# A nanobody against a Primorskyibacter VPLPA-CTERM protein

The surface covered by this nanobody was a set of β-strands and neighbouring loops, where aromatic and aliphatic side chains lay alongside acidic groups, a histidine and an arginine. It belonged to a VPLPA-CTERM protein sorting domain-containing protein from Primorskyibacter. Binding was never measured; every structure and effect described here came from computational prediction.

Target sequence, possibly a single domain: MGKFLAAAAVSALMTTGAYAATFSGSFALSGDAFSDPGLVVNADPMSHTGSFDLDVGDSITFDLFDIWTDENSVGSDDTVAQSIIADFNFTSPVVSGTLGGSSIGNRSFTGFYQSGSVSWGGPVSLAFGNGGQLDLELSDATFNRGNWWSTTPGDENGATIRLTATYVSESVSAVPLPASGLLLVAGLGGLAAARRRKKAS

Starting nanobody: EVQLVESGGGLVQAGGSLRLSCVASGITIENYRMAWYRQPPGNERDWVATITLFYIDYADSVKGRFTVSRDNAKNTLYLQMNSLEPEDTATYYCWDRYNNIWGQGTLVTVSS

In silico complex, binder last:
């Protein structure tokens, strides 16, 4: 008679599933690549606020911003790497992190073209709450590829940089046992104790 | 291959509304930086709006009147145009920046 409480209640409490979070915040670009010296690049947007939803255990890749140069050629001073920095600041969940990268002009007489390129040092891991983790990575790209004499300058010949976000682990908060869960545990203990007393008698 | 096909253009009176559609194939538009541009007769192509998974932006001239959205199940980008003015007369294009692919355009004419 008293054994059925334990089985039913324990089964109900053990269900879990993947949980989505909304990651709300902003990114902002900075670094030496956006001014002289070197190959000067532009980005659009340079910063923006927004959000995306992601289930724990999943990754998503999406376009974030465009990058290009208006310079029509890659001079010798343009082949020196310049910093480009992407700062991510999330307000929900609260976490921030920085992806560093570099932008460089390419002048390849063996490849027969001039271009710009950007590469990133990521991925970066952003820890939040209690055990939460979001990994961010930005795509490398080549932009404004022309010929051995020139680039193809301007936004229309630039590249789009993609963000890959991976929701590695959720933040775990203390989950208070519901009143029914406490009653279940007490019920299981009481049932086991009653069985022992009956068996002893 | 990537293809974009616009539709929904037509003739509308000033103050009216239209919804343009851009059906995509070969990409999942949710993940792409998609844009609406327009080309008024005899003029250059002007930016209208941009949508990514993260954010949406509008040109000042359309802000508050136009709304971009997408239906991921139909892989379709929308431009809802309200309070239309004769100055909105143009051929409207959708654009996938990443692949540098344009649609064929759909003509919108706003009569006074």
């Amino acid at each position: 008679m008293g054994k059925f409480l334990a089985a039913a209640a324990v089964s109900a409490l053990m269900t879990t599933g993947a949980y989505a979070a909304t990651f709300s915040g902003s990114f902002a670009l900075s670094g030496d690549a956006f001014s002289d010296p070197g190959l000067v690049v532009n980005a659009d947007p340079m910063s923006h606020t927004g959000s995306f939803d992601l289930d724990v255990g999943d990754s998503i890749t999406f376009d974030l911003f465009d990058i290009w140069t208006d310079e029509n050629s890659v001079g010798s001073d343009d082949t020196v790497a310049q910093s480009i920095i992407a700062d991510f600041n999330f307000t929900s969940p609260v976490v921030s992190g920085t992806l560093g990268g570099s932008s460089i002009g390419n002048r390849s007489f063996t490849g027969f073209y001039q271009s710009g390129s950007v590469s990133w040092g990521g991925p970066v891991s952003l820890a939040f709450g209690n055990g939460g983790q979001l990994d961010l990575e930005l795509s490398d790209a080549t932009f404004n590829r022309g010929n051995w004499w020139s680039t193809t300058p301007g936004d229309e010949n630039g590249a789009t940089i993609r963000l890959t976000a991976t929701y590695v682990s959720e933040s775990v908060s203390a989950v208070p046992l519901p009143a029914s869960g406490l009653l279940l545990v007490a019920g299981l203990g009481g049932l086991a104790a009653a069985r022992r007393r009956k068996k002893a008698s | 291959e990537v293809q974009l096909v616009e539709s929904g253009g037509g003739l509308v009176q000033a103050g009216g509304s239209l919804r343009l559609s851009c059906v995509a194939s070969g990409i999942t538009i949710e993940n792409y930086r998609m844009a609406w541009y327009r080309q008024p007769p005899g003029n250059e192509r002007d930016w209208v709006a941009t949508i990514t998974l993260f954010y949406i932006d509008y040109a000042d001239s359309v802000k508050g009147r136009f709304t971009v959205s997408r239906d991921n199940a139909k892989n379709t980008l929308y431009l809802q145009m309200n309070s239309l003015e004769p100055e909105d007369t143009a051929t409207y294009y959708c654009w996938d920046r990443y692949n540098n692919i344009w649609g064929q355009g759909t003509l919108v004419t706003v009569s006074s």

Residues are numbered sequentially along each chain, not by an antibody scheme. Each round made one replacement in the template, the best design up to that point.

## 1. F54N

The binder's F54, in CDR2, lay against target residues S26, F27, T49 through F52, F62 and L64, and shared a backbone hydrogen bond with S51. Following F54N, the complex showed severely impaired predicted binding. No reliable pose emerged. A small polar amide probably could not replace the ring in this largely hydrophobic site.

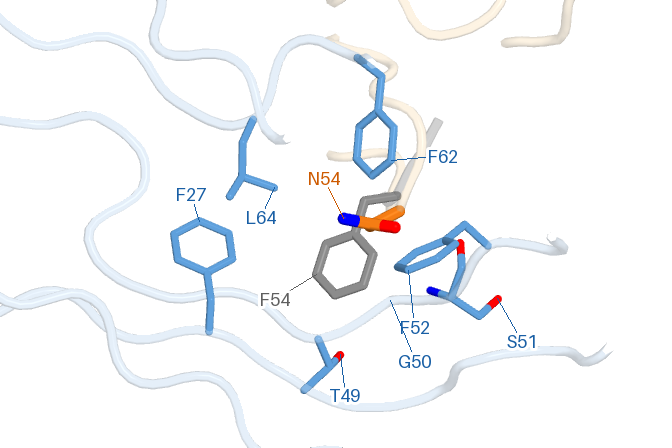
F54N laid onto the template's pose near target F27, F52, F62 and L64, with the old side chain gray, the new one orange and target residues blue. In every panel, a dashed line is a polar contact in that particular model; only those that persist from model to model count as bonds in the text.

## 2. Y55T

Next along CDR2, Y55 rested on the target's P45 and H48 and hydrogen-bonded to the backbone of L64. The Y55T variant's affinity was estimated to be lower than the template's. Threonine kept only the H48 contact, apparently being too short to reach the others. New hydrogen bonds elsewhere, to target T61 and T160, did not compensate, and the binder's L53 and F54 lost some packing.

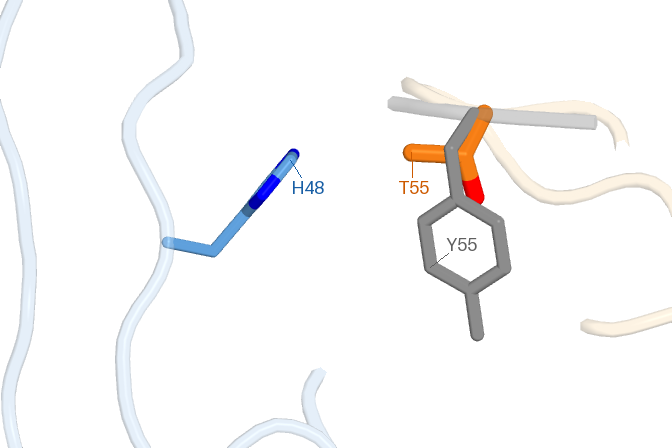
Y55T beside target H48, with the old binder laid onto the new pose.

## 3. R97H

In CDR3, R97 formed a salt bridge with the target's D66, leaned on D66 and D155, and hydrogen-bonded to the D155 backbone. With R97H adopted, the model suggested, the target would be held more tightly. This variant became the template.

Histidine gave up the salt bridge and D155 but packed against D66 and hydrogen-bonded to it. The binder's W95 and N100 newly engaged target E156, while F54 and D57 each lost a packing contact. The more compact side chain may have let CDR3 settle against the E156 loop.

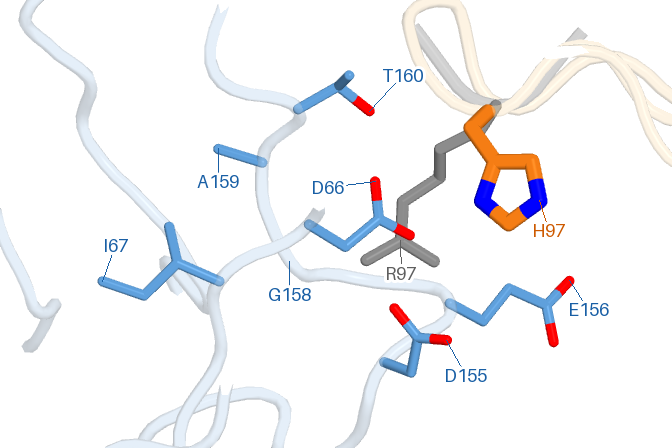
R97H among target D66, D155, E156 and T160.

## 4. Y32H

The CDR1 residue Y32 lay against the target's R162 and hydrogen-bonded to it. Due to Y32H, the modelled interaction was badly undermined, and the nanobody could not be placed with confidence. The smaller ring may have been a poorer partner for the arginine, or a poorer support for the binder's own loop.

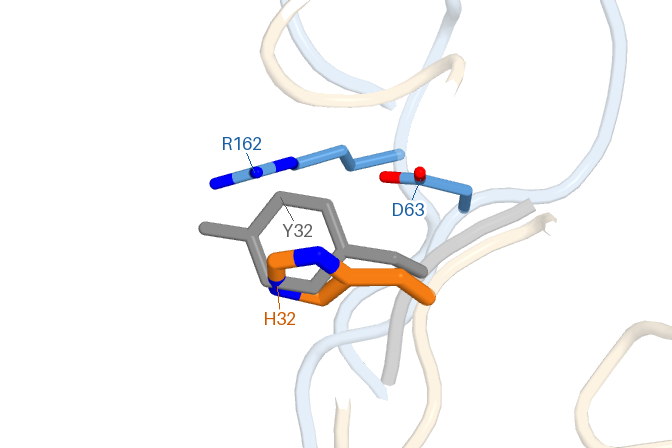
Y32H laid onto the template's pose beside target D63 and R162.

## 5. Y55W

The replacement Y55W enlarged the ring that touched target P45, H48 and the L64 backbone. The bottom line was that predicted binding was essentially unaffected, and the template stayed as it was. Tryptophan reproduced all of tyrosine's contacts, suggesting that a large aromatic with a hydrogen-bond donor was sufficient here. The binder's L53 and F54 gained a little packing, while W95 lost its contact with target E156.

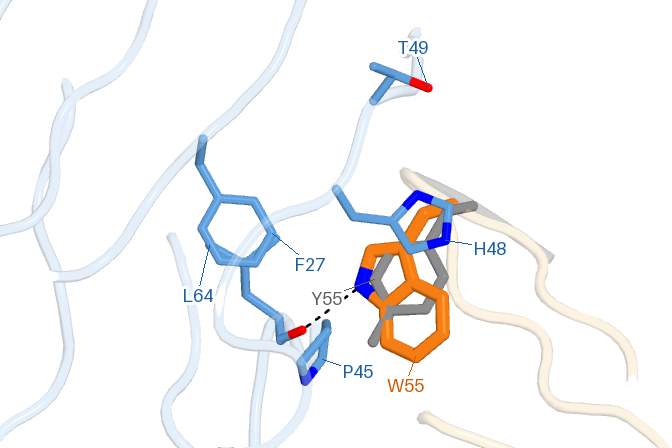
Y55W next to target P45, H48 and L64.

## 6. L53W

The binder's L53, in CDR2, sat against the target's I60 and F62. With L53W, notably, predicted binding went down sharply. The model offered no dependable arrangement of the complex. Although both residues are hydrophobic, the indole was probably too bulky for a space that suited leucine.

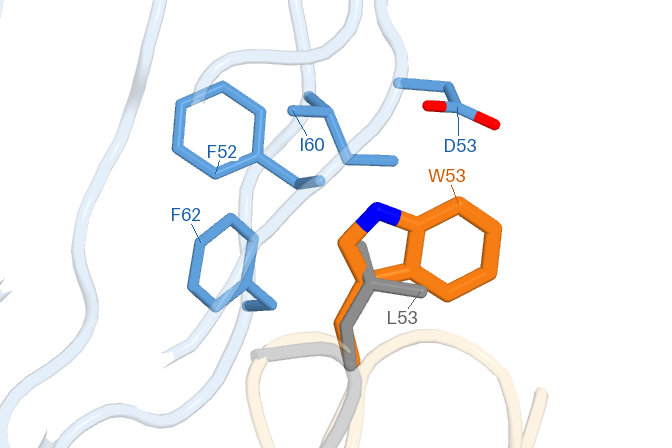
L53W near target F52, I60 and F62.

## 7. Y98Q

In CDR3, Y98 lay across target T160 and R162, and its backbone hydrogen-bonded to T160. Following Y98Q, computed binding was greatly impaired, and the pose became uncertain. Glutamine presumably offered too little flat surface to cover these residues, and no charge to make up for it.

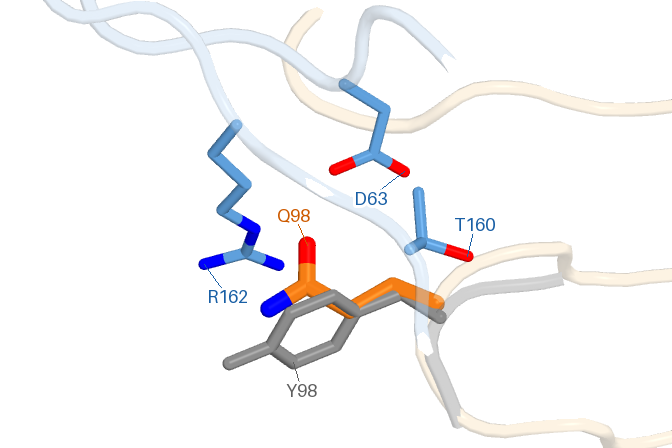
Y98Q laid onto the template's pose by target D63, T160 and R162.

## 8. N100E

Further along CDR3, N100 hydrogen-bonded to the backbone of the target's E156. The N100E variant's affinity was estimated to be far below the template's, with no convincing docking. Glutamate has no side-chain hydrogen-bond donor, and it probably brought unwelcome negative charge to a loop already carrying D155 and E156.

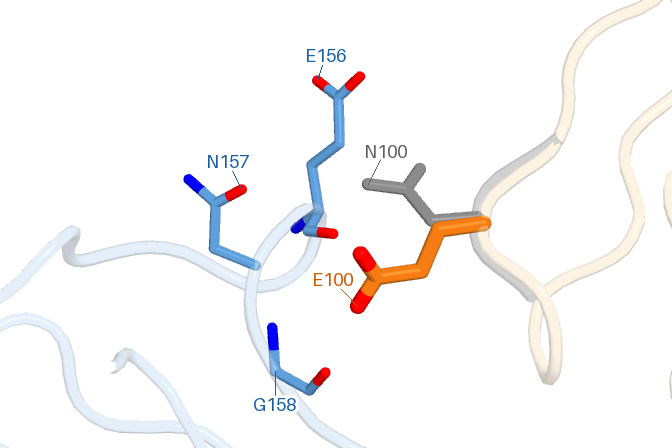
N100E laid onto the template's pose near target E156, N157 and G158.

## 9. Y98R

The replacement Y98R exchanged the ring lying on target T160 and R162 for a long, positively charged side chain. The prediction was that the target would be gripped more firmly, and Y98R joined R97H in the template.

Arginine preserved the packing and the backbone hydrogen bond, and added a salt bridge to target D63. That pairing seemed to outweigh the like charge of nearby R162, perhaps helped by the ability of flat guanidinium groups to stack. Elsewhere in the binder, D57 regained its packing on target H48, D96 no longer sat close to the like-charged target D63, and Y32 lost its contacts with R162.

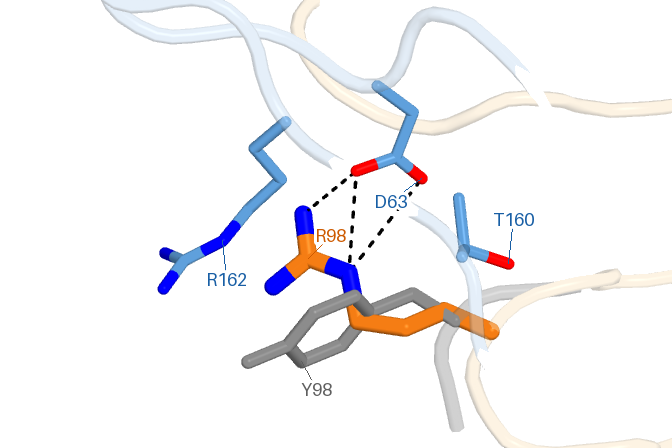
Y98R with target D63, T160 and R162.

## 10. N100D

The binder's N100 now packed against target E156 as well as bonding to its backbone. Due to N100D, the predicted interaction was heavily weakened, leaving no trustworthy pose. Aspartate is nearly the same shape as asparagine, so this result, like that of N100E, pointed to the added charge or the lost amide donor rather than to size.

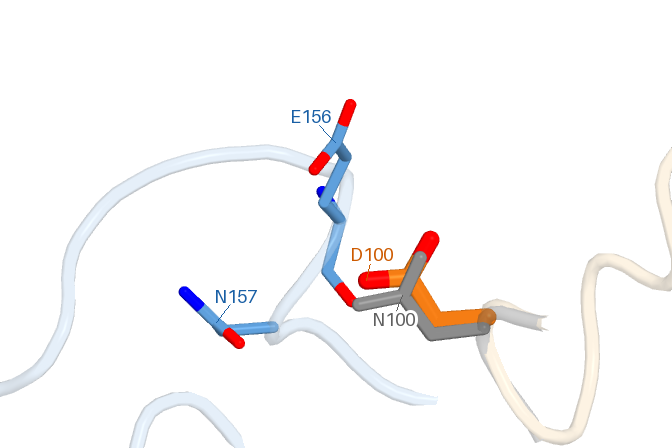
N100D laid onto the template's pose beside target E156 and N157.

## 11. F54Y

The replacement F54Y added a hydroxyl to the ring nestled among target F27, F52, F62 and L64. The net result was poorer predicted binding. Tyrosine retained most of the packing and made hydrogen bonds to the backbone of target G25 and S26. The binder's H97 gained contacts with target D155 and G158, but R98 lost its backbone bond to T160. The contacts alone did not explain the decline; burying the hydroxyl may have cost more than its bonds returned.

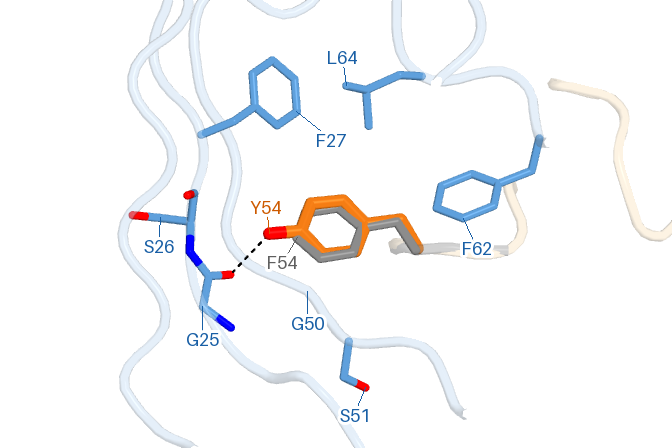
F54Y surrounded by target G25, S26, F27, F62 and L64.

## 12. Y55R

The template's Y55 still spanned target P45 and H48 and bonded to the L64 backbone. With Y55R, computed binding fell steeply, and no binding mode stood out as credible. Arginine has reach and hydrogen-bond donors, but its flexible, charged chain was probably a poor substitute for an aromatic face.

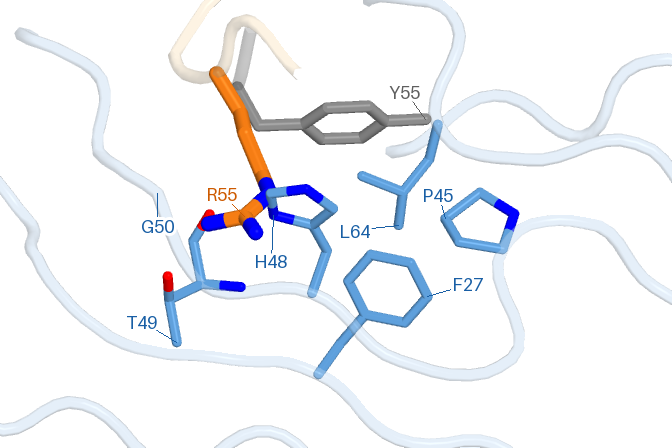
Y55R laid onto the template's pose near target P45, H48 and L64.

## 13. Y55T

Threonine again replaced the tyrosine touching target P45, H48 and L64, now in a template carrying H97 and R98. Following Y55T, the complex showed drastically impaired binding in the prediction. Unlike in round 2, no secure pose was found. Loss of the ring was again the likely cause, though the contacts did not reveal why the penalty was larger.

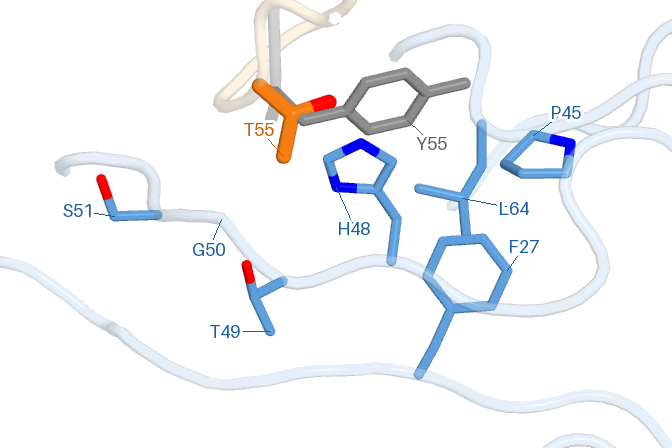
Y55T laid onto the template's pose by target P45, H48 and L64.

## 14. Y55P

The replacement Y55P put proline in place of the same tyrosine, the partner of target P45, H48 and L64. The variant's affinity was estimated to be much lower than the template's, and its placement was unresolved. Proline offers neither an aromatic face nor a donor, and it may also have distorted the CDR2 backbone beside F54.

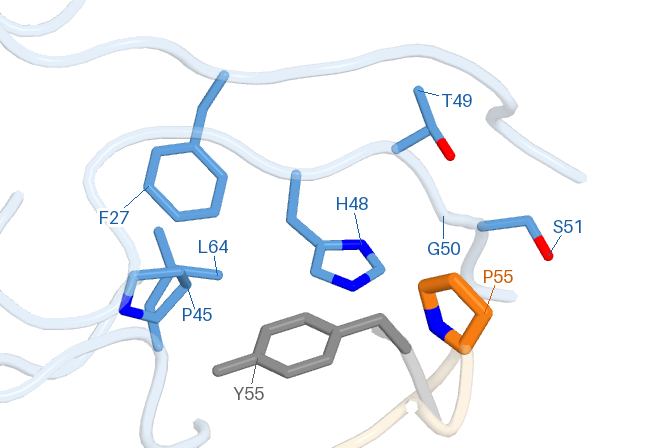
Y55P laid onto the template's pose near target P45, H48 and L64.

## 15. R98L

The binder's R98 paired with target D63 while lying on T160 and R162. Were R98L adopted, the target would be expected to be held far more weakly. The model did not settle on a reliable complex. Leucine could form no salt bridge and, like glutamine, lacked the long, flat-ended shape shared by tyrosine and arginine, which may explain why both fared badly.

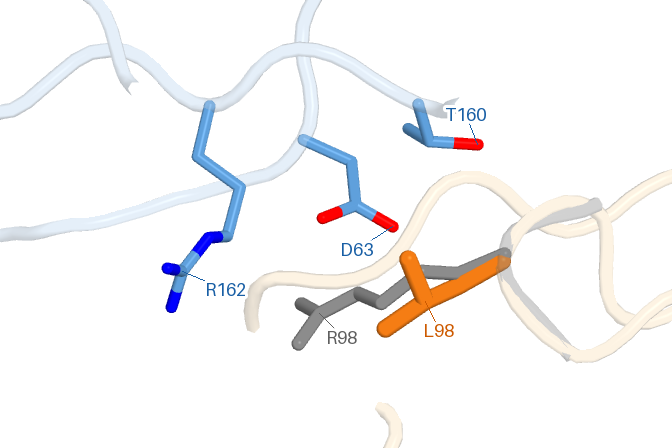
R98L laid onto the template's pose beside target D63, T160 and R162.

## 16. D57G

In CDR2, D57 touched the target's H48 and hydrogen-bonded to it. Due to D57G, the computed interaction was seriously undermined, with no well-defined pose. Glycine removed the side chain that met the histidine, and its flexibility may also have loosened CDR2.

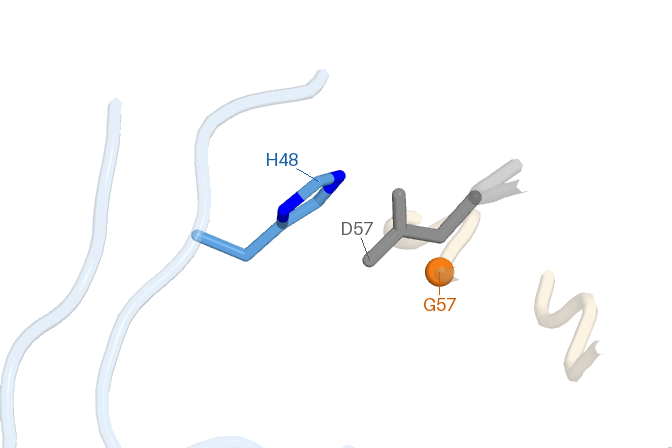
D57G next to target H48.

## What the predictions favored

The best design carried R97H and Y98R. Its predicted binding was far better than that of the starting nanobody, and its interface was modelled with confidence.

Final nanobody: EVQLVESGGGLVQAGGSLRLSCVASGITIENYRMAWYRQPPGNERDWVATITLFYIDYADSVKGRFTVSRDNAKNTLYLQMNSLEPEDTATYYCWDHRNNIWGQGTLVTVSS

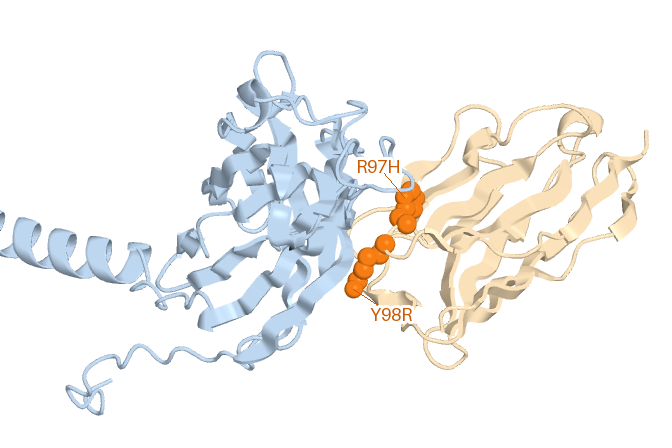
The final complex, with the target pale blue, the binder pale orange and the side chains that differ from the start as orange spheres.

In CDR2, the predictions favored phenylalanine at 54 for the hydrophobic site around target F27, F52, F62 and L64, and leucine at 53 against I60 and F62. Position 55 called for a large aromatic with a donor, tyrosine or tryptophan, while aspartate at 57 partnered target H48.

In CDR3, they favored histidine at 97 against target D66, arginine at 98 to reach D63 across T160 and R162, and neutral asparagine at 100 beside E156. In CDR1, tyrosine was preferred to histidine at 32, although that was tested before it lost contact with R162. The binder's N31 met target F62 and D63, R33 formed salt bridges with D44 and D66, and W95 rested on E156, but none of these three was varied.

The predictions argued against polar groups at 54, tryptophan's bulk at 53, non-aromatic residues at 55, glycine at 57, shorter neutral side chains at 98, and negative charge at 100 beside the target's acidic loop.